# Fitting a nanobody to a bacterial CdiA-CT RNase A domain

The target is a CdiA-CT RNase A domain-containing protein from Bacillaceae, possibly a single domain of it: MPSKYRLSCLSSSFTDRATAEKVASKVLSNLNNKKAVAAWISNPQSKSKLVLSYEGAEVIGRGVKRDSTTVESMTNARIVLKKDGTGNYILTGYPN

The starting binder is a nanobody: QVQLVESGGGLVQAGGSLRLSCAASGSDLYIFLMGWYRQAPGKQRELVAAIISDGFEVYADSVKGRFTISRGNAKNTVYLQMNSLSVEDTAVYYCAALFFVFSEESPRLVLAMYWGQGTQVTVSS

Co-folded model of the target and the binder:
Amino acid sequence: MPSKYRLSCLSSSFTDRATAEKVASKVLSNLNNKKAVAAWISNPQSKSKLVLSYEGAEVIGRGVKRDSTTVESMTNARIVLKKDGTGNYILTGYPN
Amino acid sequence: QVQLVESGGGLVQAGGSLRLSCAASGSDLYIFLMGWYRQAPGKQRELVAAIISDGFEVYADSVKGRFTISRGNAKNTVYLQMNSLSVEDTAVYYCAALFFVFSEESPRLVLAMYWGQGTQVTVSS
């Protein structure tokens, strides 16, 4: 129970919903990322996950990096798309 | 919450055309992708066409050159123009959209797929 929730739960979080939406929108509006998502969606044999990166200059969230006990401000993020096995998709995002 | 309303299905002869439409509604909409999937009896639901934010279009190989997806004046509406229809295009067509949803389990952004109720397209030979 605890290890499952710690491993599958948030080690970082966005400042707020609006910030998270802006980050995701910016990542997904990038032309190369759009092409990657399109290829991934249109190929039924593609891998179950697609990982996209965000690099920014402004603080967008907070979290604890690996090997640290200190909460740090974060400017970067990951956006992860996953096929859920039923024909749906799940997107998650987290600062890093 | 989010509702997707499809229209435009029906019966058409092979070689004919149909235009499907779909509108998304909800109080807190940011739509990453809207598009169309279809499911024929006994088959898995498959992507037909989708339009991603800022207008990038995706098509299944089986419909390229025959189907065209487009966005309406309101960004929450999409159309699928289906030309040169054949019997193999017979299916229930579902509007689908990916929306951002704030997770109750954790303060993370989640993108969830929403589906319409489907509209039947039947192509007679």

The target site spans helices and strands. The helices offer nonpolar side chains such as Ala24, Leu28 and Ile41 alongside the positively charged Arg17, Lys34 and Lys35. The strands add Phe14, Tyr89, Leu91 and Tyr94, plus backbone groups available for hydrogen bonding.

Every structure and binding outcome here comes from computational prediction rather than measurement. Each design makes one substitution in the running best, initially the starting nanobody. Residues are numbered sequentially along each chain, without an antibody numbering scheme.

## 1. F102Y

F102Y, in the binder's CDR3 loop, ranks about level with the start. Tyrosine adds a hydroxyl to the ring, but neither version is placed reliably on the target, so there are no contacts to compare.

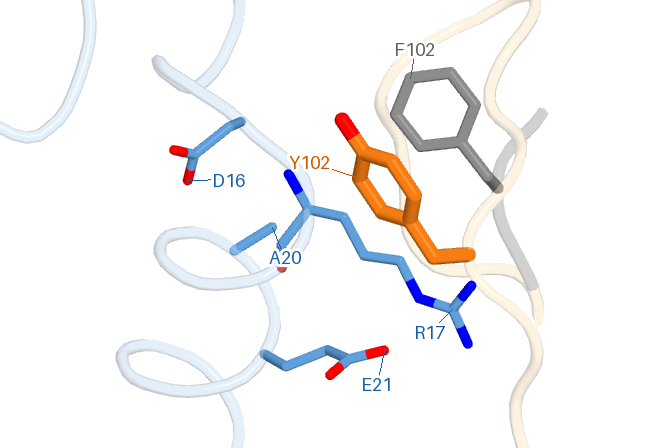
F102Y, with the old side chain in gray, the new one in orange and target Asp16, Arg17, Ala20 and Glu21 in blue. These views use one predicted model apiece and draw its polar contacts as dashes; some don't hold up in repeat predictions, and the text doesn't count them.

## 2. F32Y

F32Y makes the same exchange in CDR1 and leaves the ranking essentially unchanged. With or without the hydroxyl, the binder's position remains uncertain.

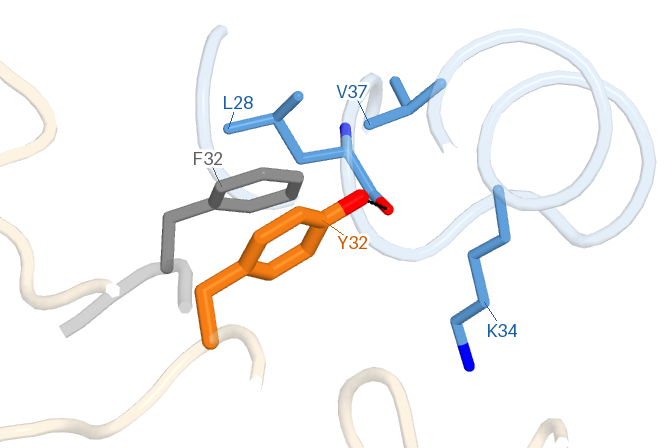
F32Y beside target Leu28, Lys34 and Val37.

## 3. R108Y

R108Y scores about the same as the start. Trading a positive charge in CDR3 for an aromatic ring brings no dependable binding mode.

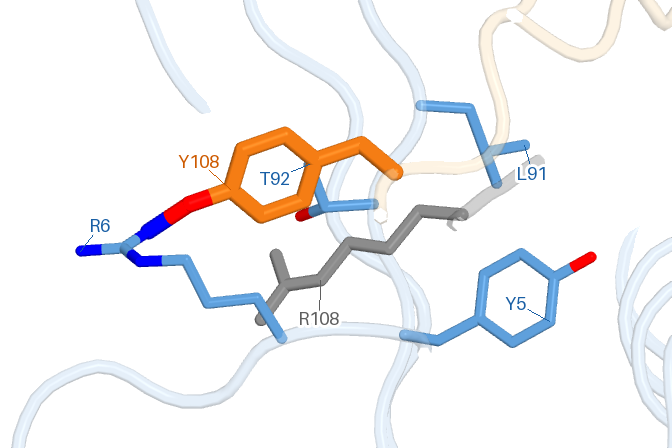
R108Y, with the old binder overlaid on the new pose, near target Tyr5, Arg6, Leu91 and Thr92.

## 4. F102D

F102D is expected neither to help nor to hurt. A small acid is very different from phenylalanine, yet the complex stays unresolved, so the tie says little about what this CDR3 position prefers.

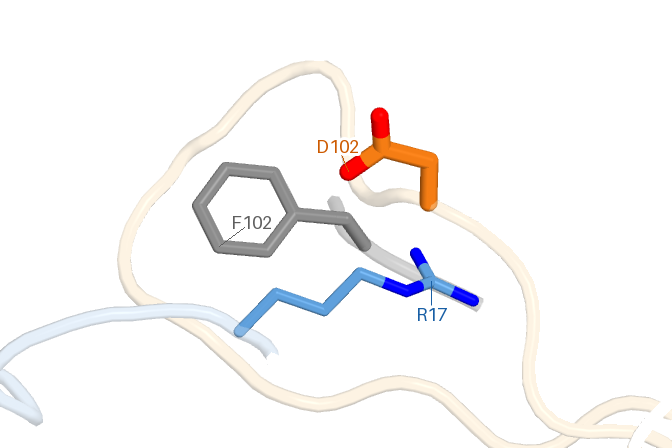
F102D beside target Arg17.

## 5. F32Q

F32Q ranks worse than the start. Glutamine replaces the CDR1 ring with a flexible, polar side chain. Losing nonpolar surface may be the cost, though there are no trustworthy contacts to confirm it.

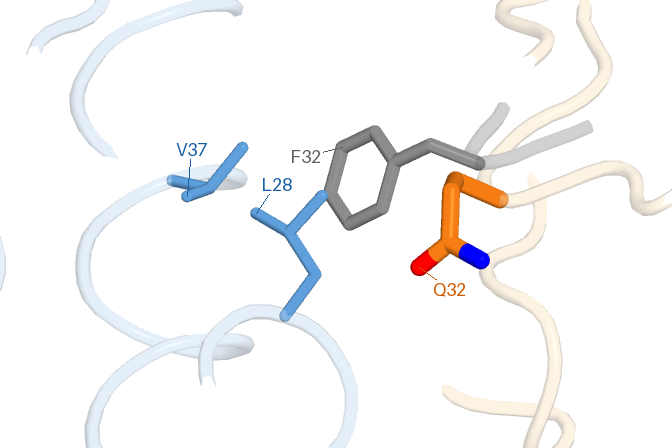
F32Q with target Leu28 and Val37.

## 6. F32S

F32S scores below the start, which remains the running best. Serine, like glutamine, removes the ring and leaves the placement uncertain, hinting that binder position 32 benefits from hydrophobic bulk.

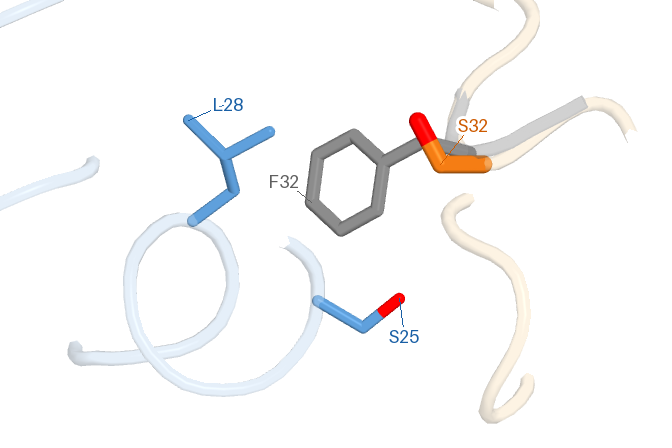
F32S, with the old binder overlaid on the new pose, near target Ser25 and Leu28.

## 7. F56L

F56L, in CDR2, ranks far better and becomes the running best. Where the Phe56 binder had no clear placement, the model now settles on one, with Leu56 lying against target Lys34 and Lys35.

Lysine carries its charge at the end of a hydrocarbon stem, which makes a reasonable partner for leucine. The smaller, branched side chain plausibly fits these stems better than a rigid ring.

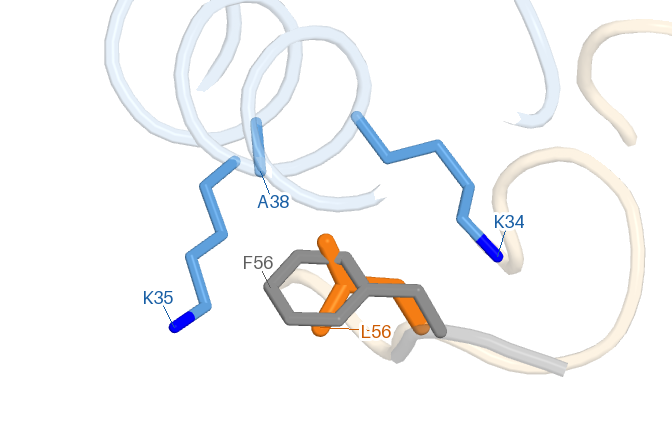
F56L with target Lys34, Lys35 and Ala38.

## 8. S53T

S53T scores far below the new running best. Ser53 in CDR2 only grazes target Leu28, Ser29 and Lys34, yet with threonine the defined pose disappears. Such light contacts do not explain the drop, although the extra methyl group might crowd the helix or reshape the loop.

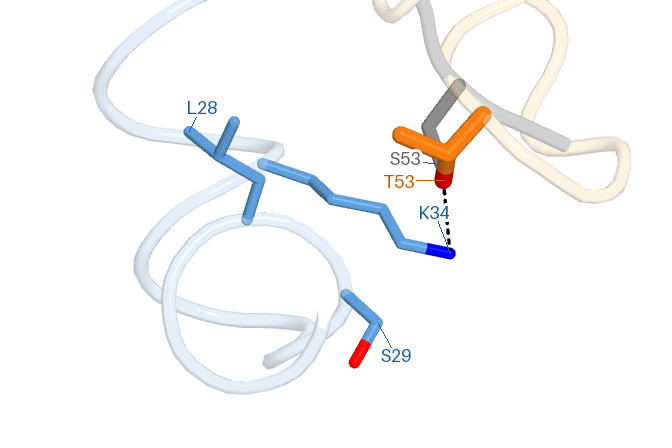
S53T near target Leu28, Ser29 and Lys34.

## 9. R108Y

R108Y, now on the Leu56 background, ranks far worse. Binder Arg108 hydrogen-bonds to both the backbone and side chain of target Ser12 and rests against Tyr94. Tyrosine probably cannot reproduce that arrangement, and the placement becomes unreliable. The same substitution was neutral earlier, perhaps because there was no settled interface to lose.

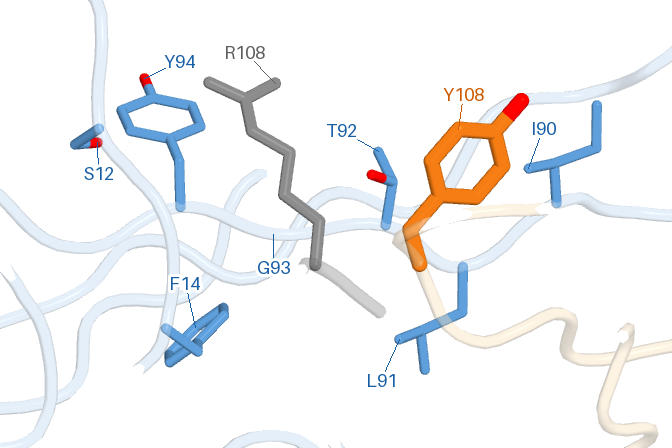
R108Y with target Ser12, Phe14 and Ile90 through Tyr94.

## 10. L56W

L56W is expected to hurt considerably. Leucine's fit against target Lys34 and Lys35 gives way to an uncertain complex. With both phenylalanine and tryptophan well behind leucine, this CDR2 position seems poorly suited to large aromatic rings.

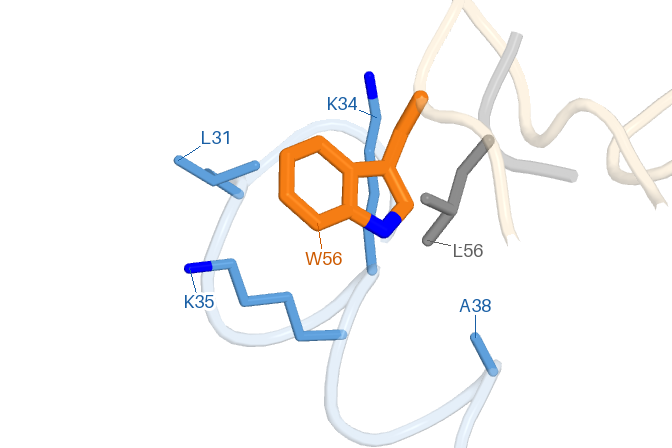
L56W among target Leu31, Lys34, Lys35 and Ala38.

## 11. M113Y

M113Y, in CDR3, scores above the running best and is carried forward with F56L. Met113 lay against target Asn88 and Tyr89, whereas Tyr113 keeps only the Asn88 contact.

Elsewhere, the binder's framework Tyr37 now meets target Tyr89, and binder Phe100 reaches target Ile79. Binder Leu111 gives up its contact with target Ile90 and its backbone hydrogen bond to Leu91. The gain may come from this wider resettling more than from the new ring's own contact.

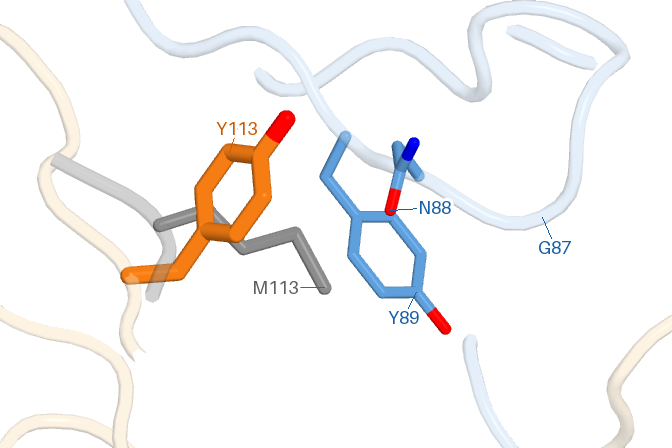
M113Y beside target Gly87, Asn88 and Tyr89.

## 12. R108E

R108E ranks far worse than the running best. Arginine's hydrogen bonds to target Ser12 and its contact with Tyr94 are replaced by no dependable pose at all. Glutamate is shorter, oppositely charged and unable to donate side-chain hydrogen bonds, any of which could matter.

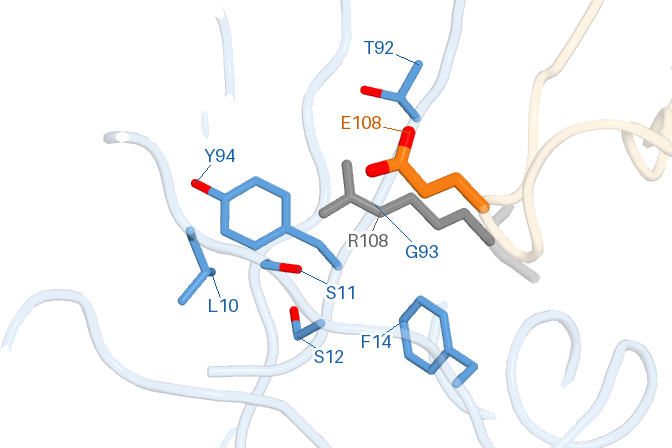
R108E with target residues including Ser12, Phe14 and Tyr94.

## 13. L33A

With L33A, the design scores far below the running best. Leu33 in CDR1 merely brushes target Ile41, which hardly accounts for the alanine version losing its clear placement. Leucine may instead support the binder's own loops.

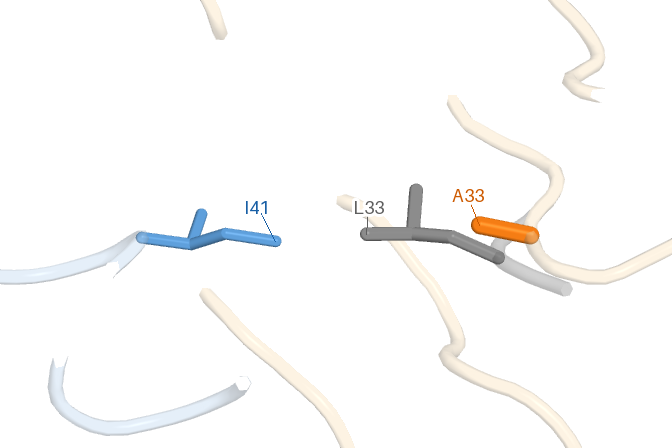
L33A beside target Ile41.

## 14. V110R

V110R, in CDR3, ranks better and joins F56L and M113Y in the running best. Val110 made only glancing contact with target Leu91, and Arg110 touches Leu91 and Thr92 just as lightly.

Around it, binder Tyr30 gains contact with target Ser25, binder Phe32 reaches target Leu91, and binder Tyr113 hydrogen-bonds to the backbone of target Tyr89. In exchange, binder Tyr37 and Leu111 stop packing against that tyrosine, and Arg108 loses its bond to the target's Ser12 side chain. The benefit therefore looks indirect, possibly a small shift in how the binder sits.

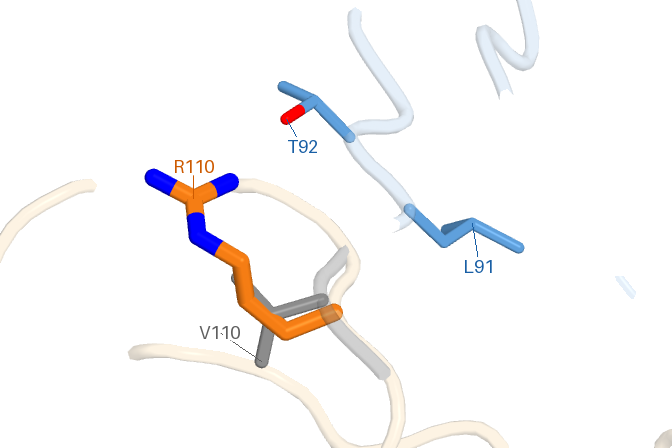
V110R near target Leu91 and Thr92.

## 15. F32Y

F32Y, made in this running best, is expected to hurt badly. Binder Phe32 now nestles among target Leu28, Leu81 and Leu91, while the tyrosine version cannot be placed with confidence. A hydroxyl buried among leucines would lack a hydrogen-bond partner, a likely penalty that the poorly defined starting complex did not reveal.

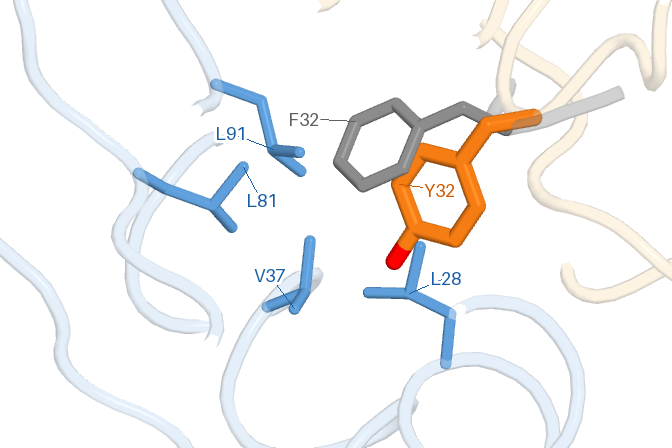
F32Y among target Leu28, Val37, Leu81 and Leu91.

## 16. R108E

R108E, this time alongside Arg110, again ranks far worse. Arg108 still bonds to the backbone of target Ser12 and leans on Tyr94, and glutamate again unsettles the pose. A second arginine nearby apparently cannot stand in for it.

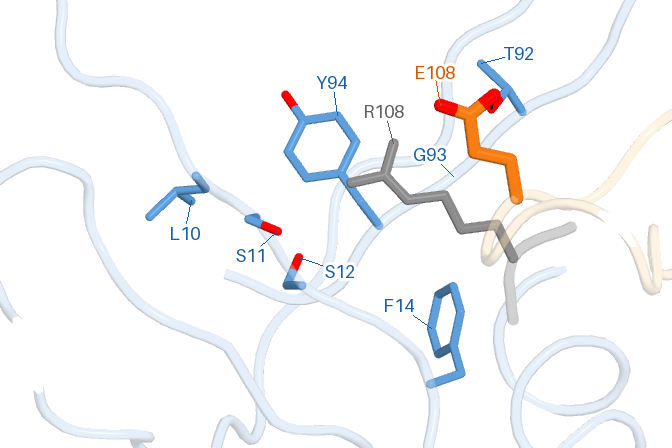
R108E with target Leu10 through Ser12, Phe14 and Thr92 through Tyr94.

## 17. L109F

L109F scores far below the running best. Leu109 in CDR3 fits against target Phe14, Ala20, Ala24 and Gly93, and its backbone hydrogen-bonds to that of Gly93. With phenylalanine, no reliable complex emerges. The ring is probably too bulky for this space between helix and strands, and could push the paired backbones apart.

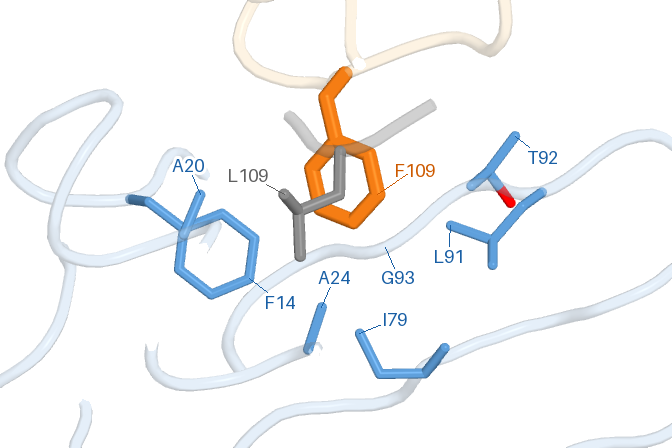
L109F with target residues including Phe14, Ala20, Ala24 and Gly93.

## 18. V58L

V58L, in CDR2, ranks far worse. Val58 sits against target Ala38 and Ile41, whereas the leucine version has no settled position. Both side chains are nonpolar, so the likelier problem is shape: leucine reaches farther and branches at a different carbon.

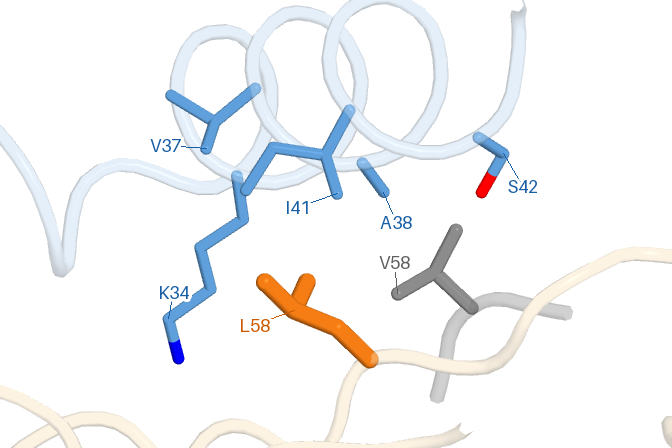
V58L near target Lys34, Val37, Ala38, Ile41 and Ser42.

## The final design

The overall best is design 14, which carries F56L+V110R+M113Y. It ranks far better than the start and has a confidently predicted interface.

Its sequence is: QVQLVESGGGLVQAGGSLRLSCAASGSDLYIFLMGWYRQAPGKQRELVAAIISDGLEVYADSVKGRFTISRGNAKNTVYLQMNSLSVEDTAVYYCAALFFVFSEESPRLRLAYYWGQGTQVTVSS

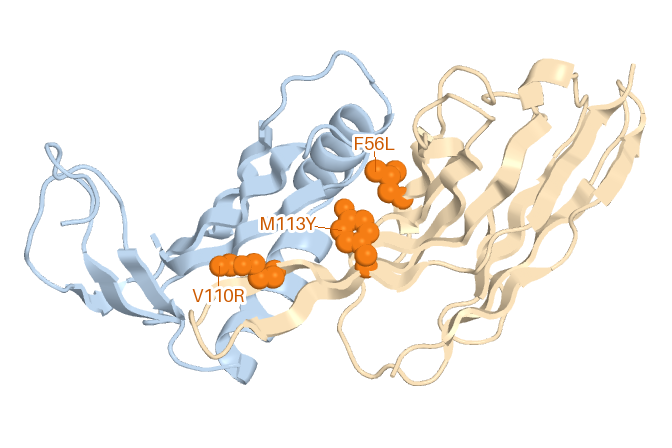
The whole final complex, with the target in pale blue, the binder in pale orange and the side chains changed by F56L+V110R+M113Y as orange spheres.

## What this target wants

The predictions favor a closely fitted nonpolar center. Binder Phe32 and Phe100 share target Leu28 and Leu91, while binder Leu109 lies by target Phe14, Ala20 and Ala24. Along the target helix from Lys34 to Ser42, they favor modest aliphatic side chains: leucine at binder position 56 and valine at 58, accompanied by the untested Leu47 and Ile52.

Polar contacts appear to align CDR3. The backbones of binder Pro107 and Leu109 pair with target Phe14 and Gly93, and binder Arg108 and Tyr113 bond to the target backbone at Ser12 and Tyr89. Arginine is preferred to valine at position 110, despite little direct contact. Modelled salt bridges also join binder Asp54 to target Lys34 and binder Glu104 to target Arg17, though no substitution tests them.

The predictions disfavor extra bulk at binder positions 53, 56, 58 and 109, polar groups at 32, trimming Leu33 to alanine, and exchanging Arg108 for tyrosine or glutamate. Once the interface is defined, even one added carbon or hydroxyl can be expected to cost a great deal.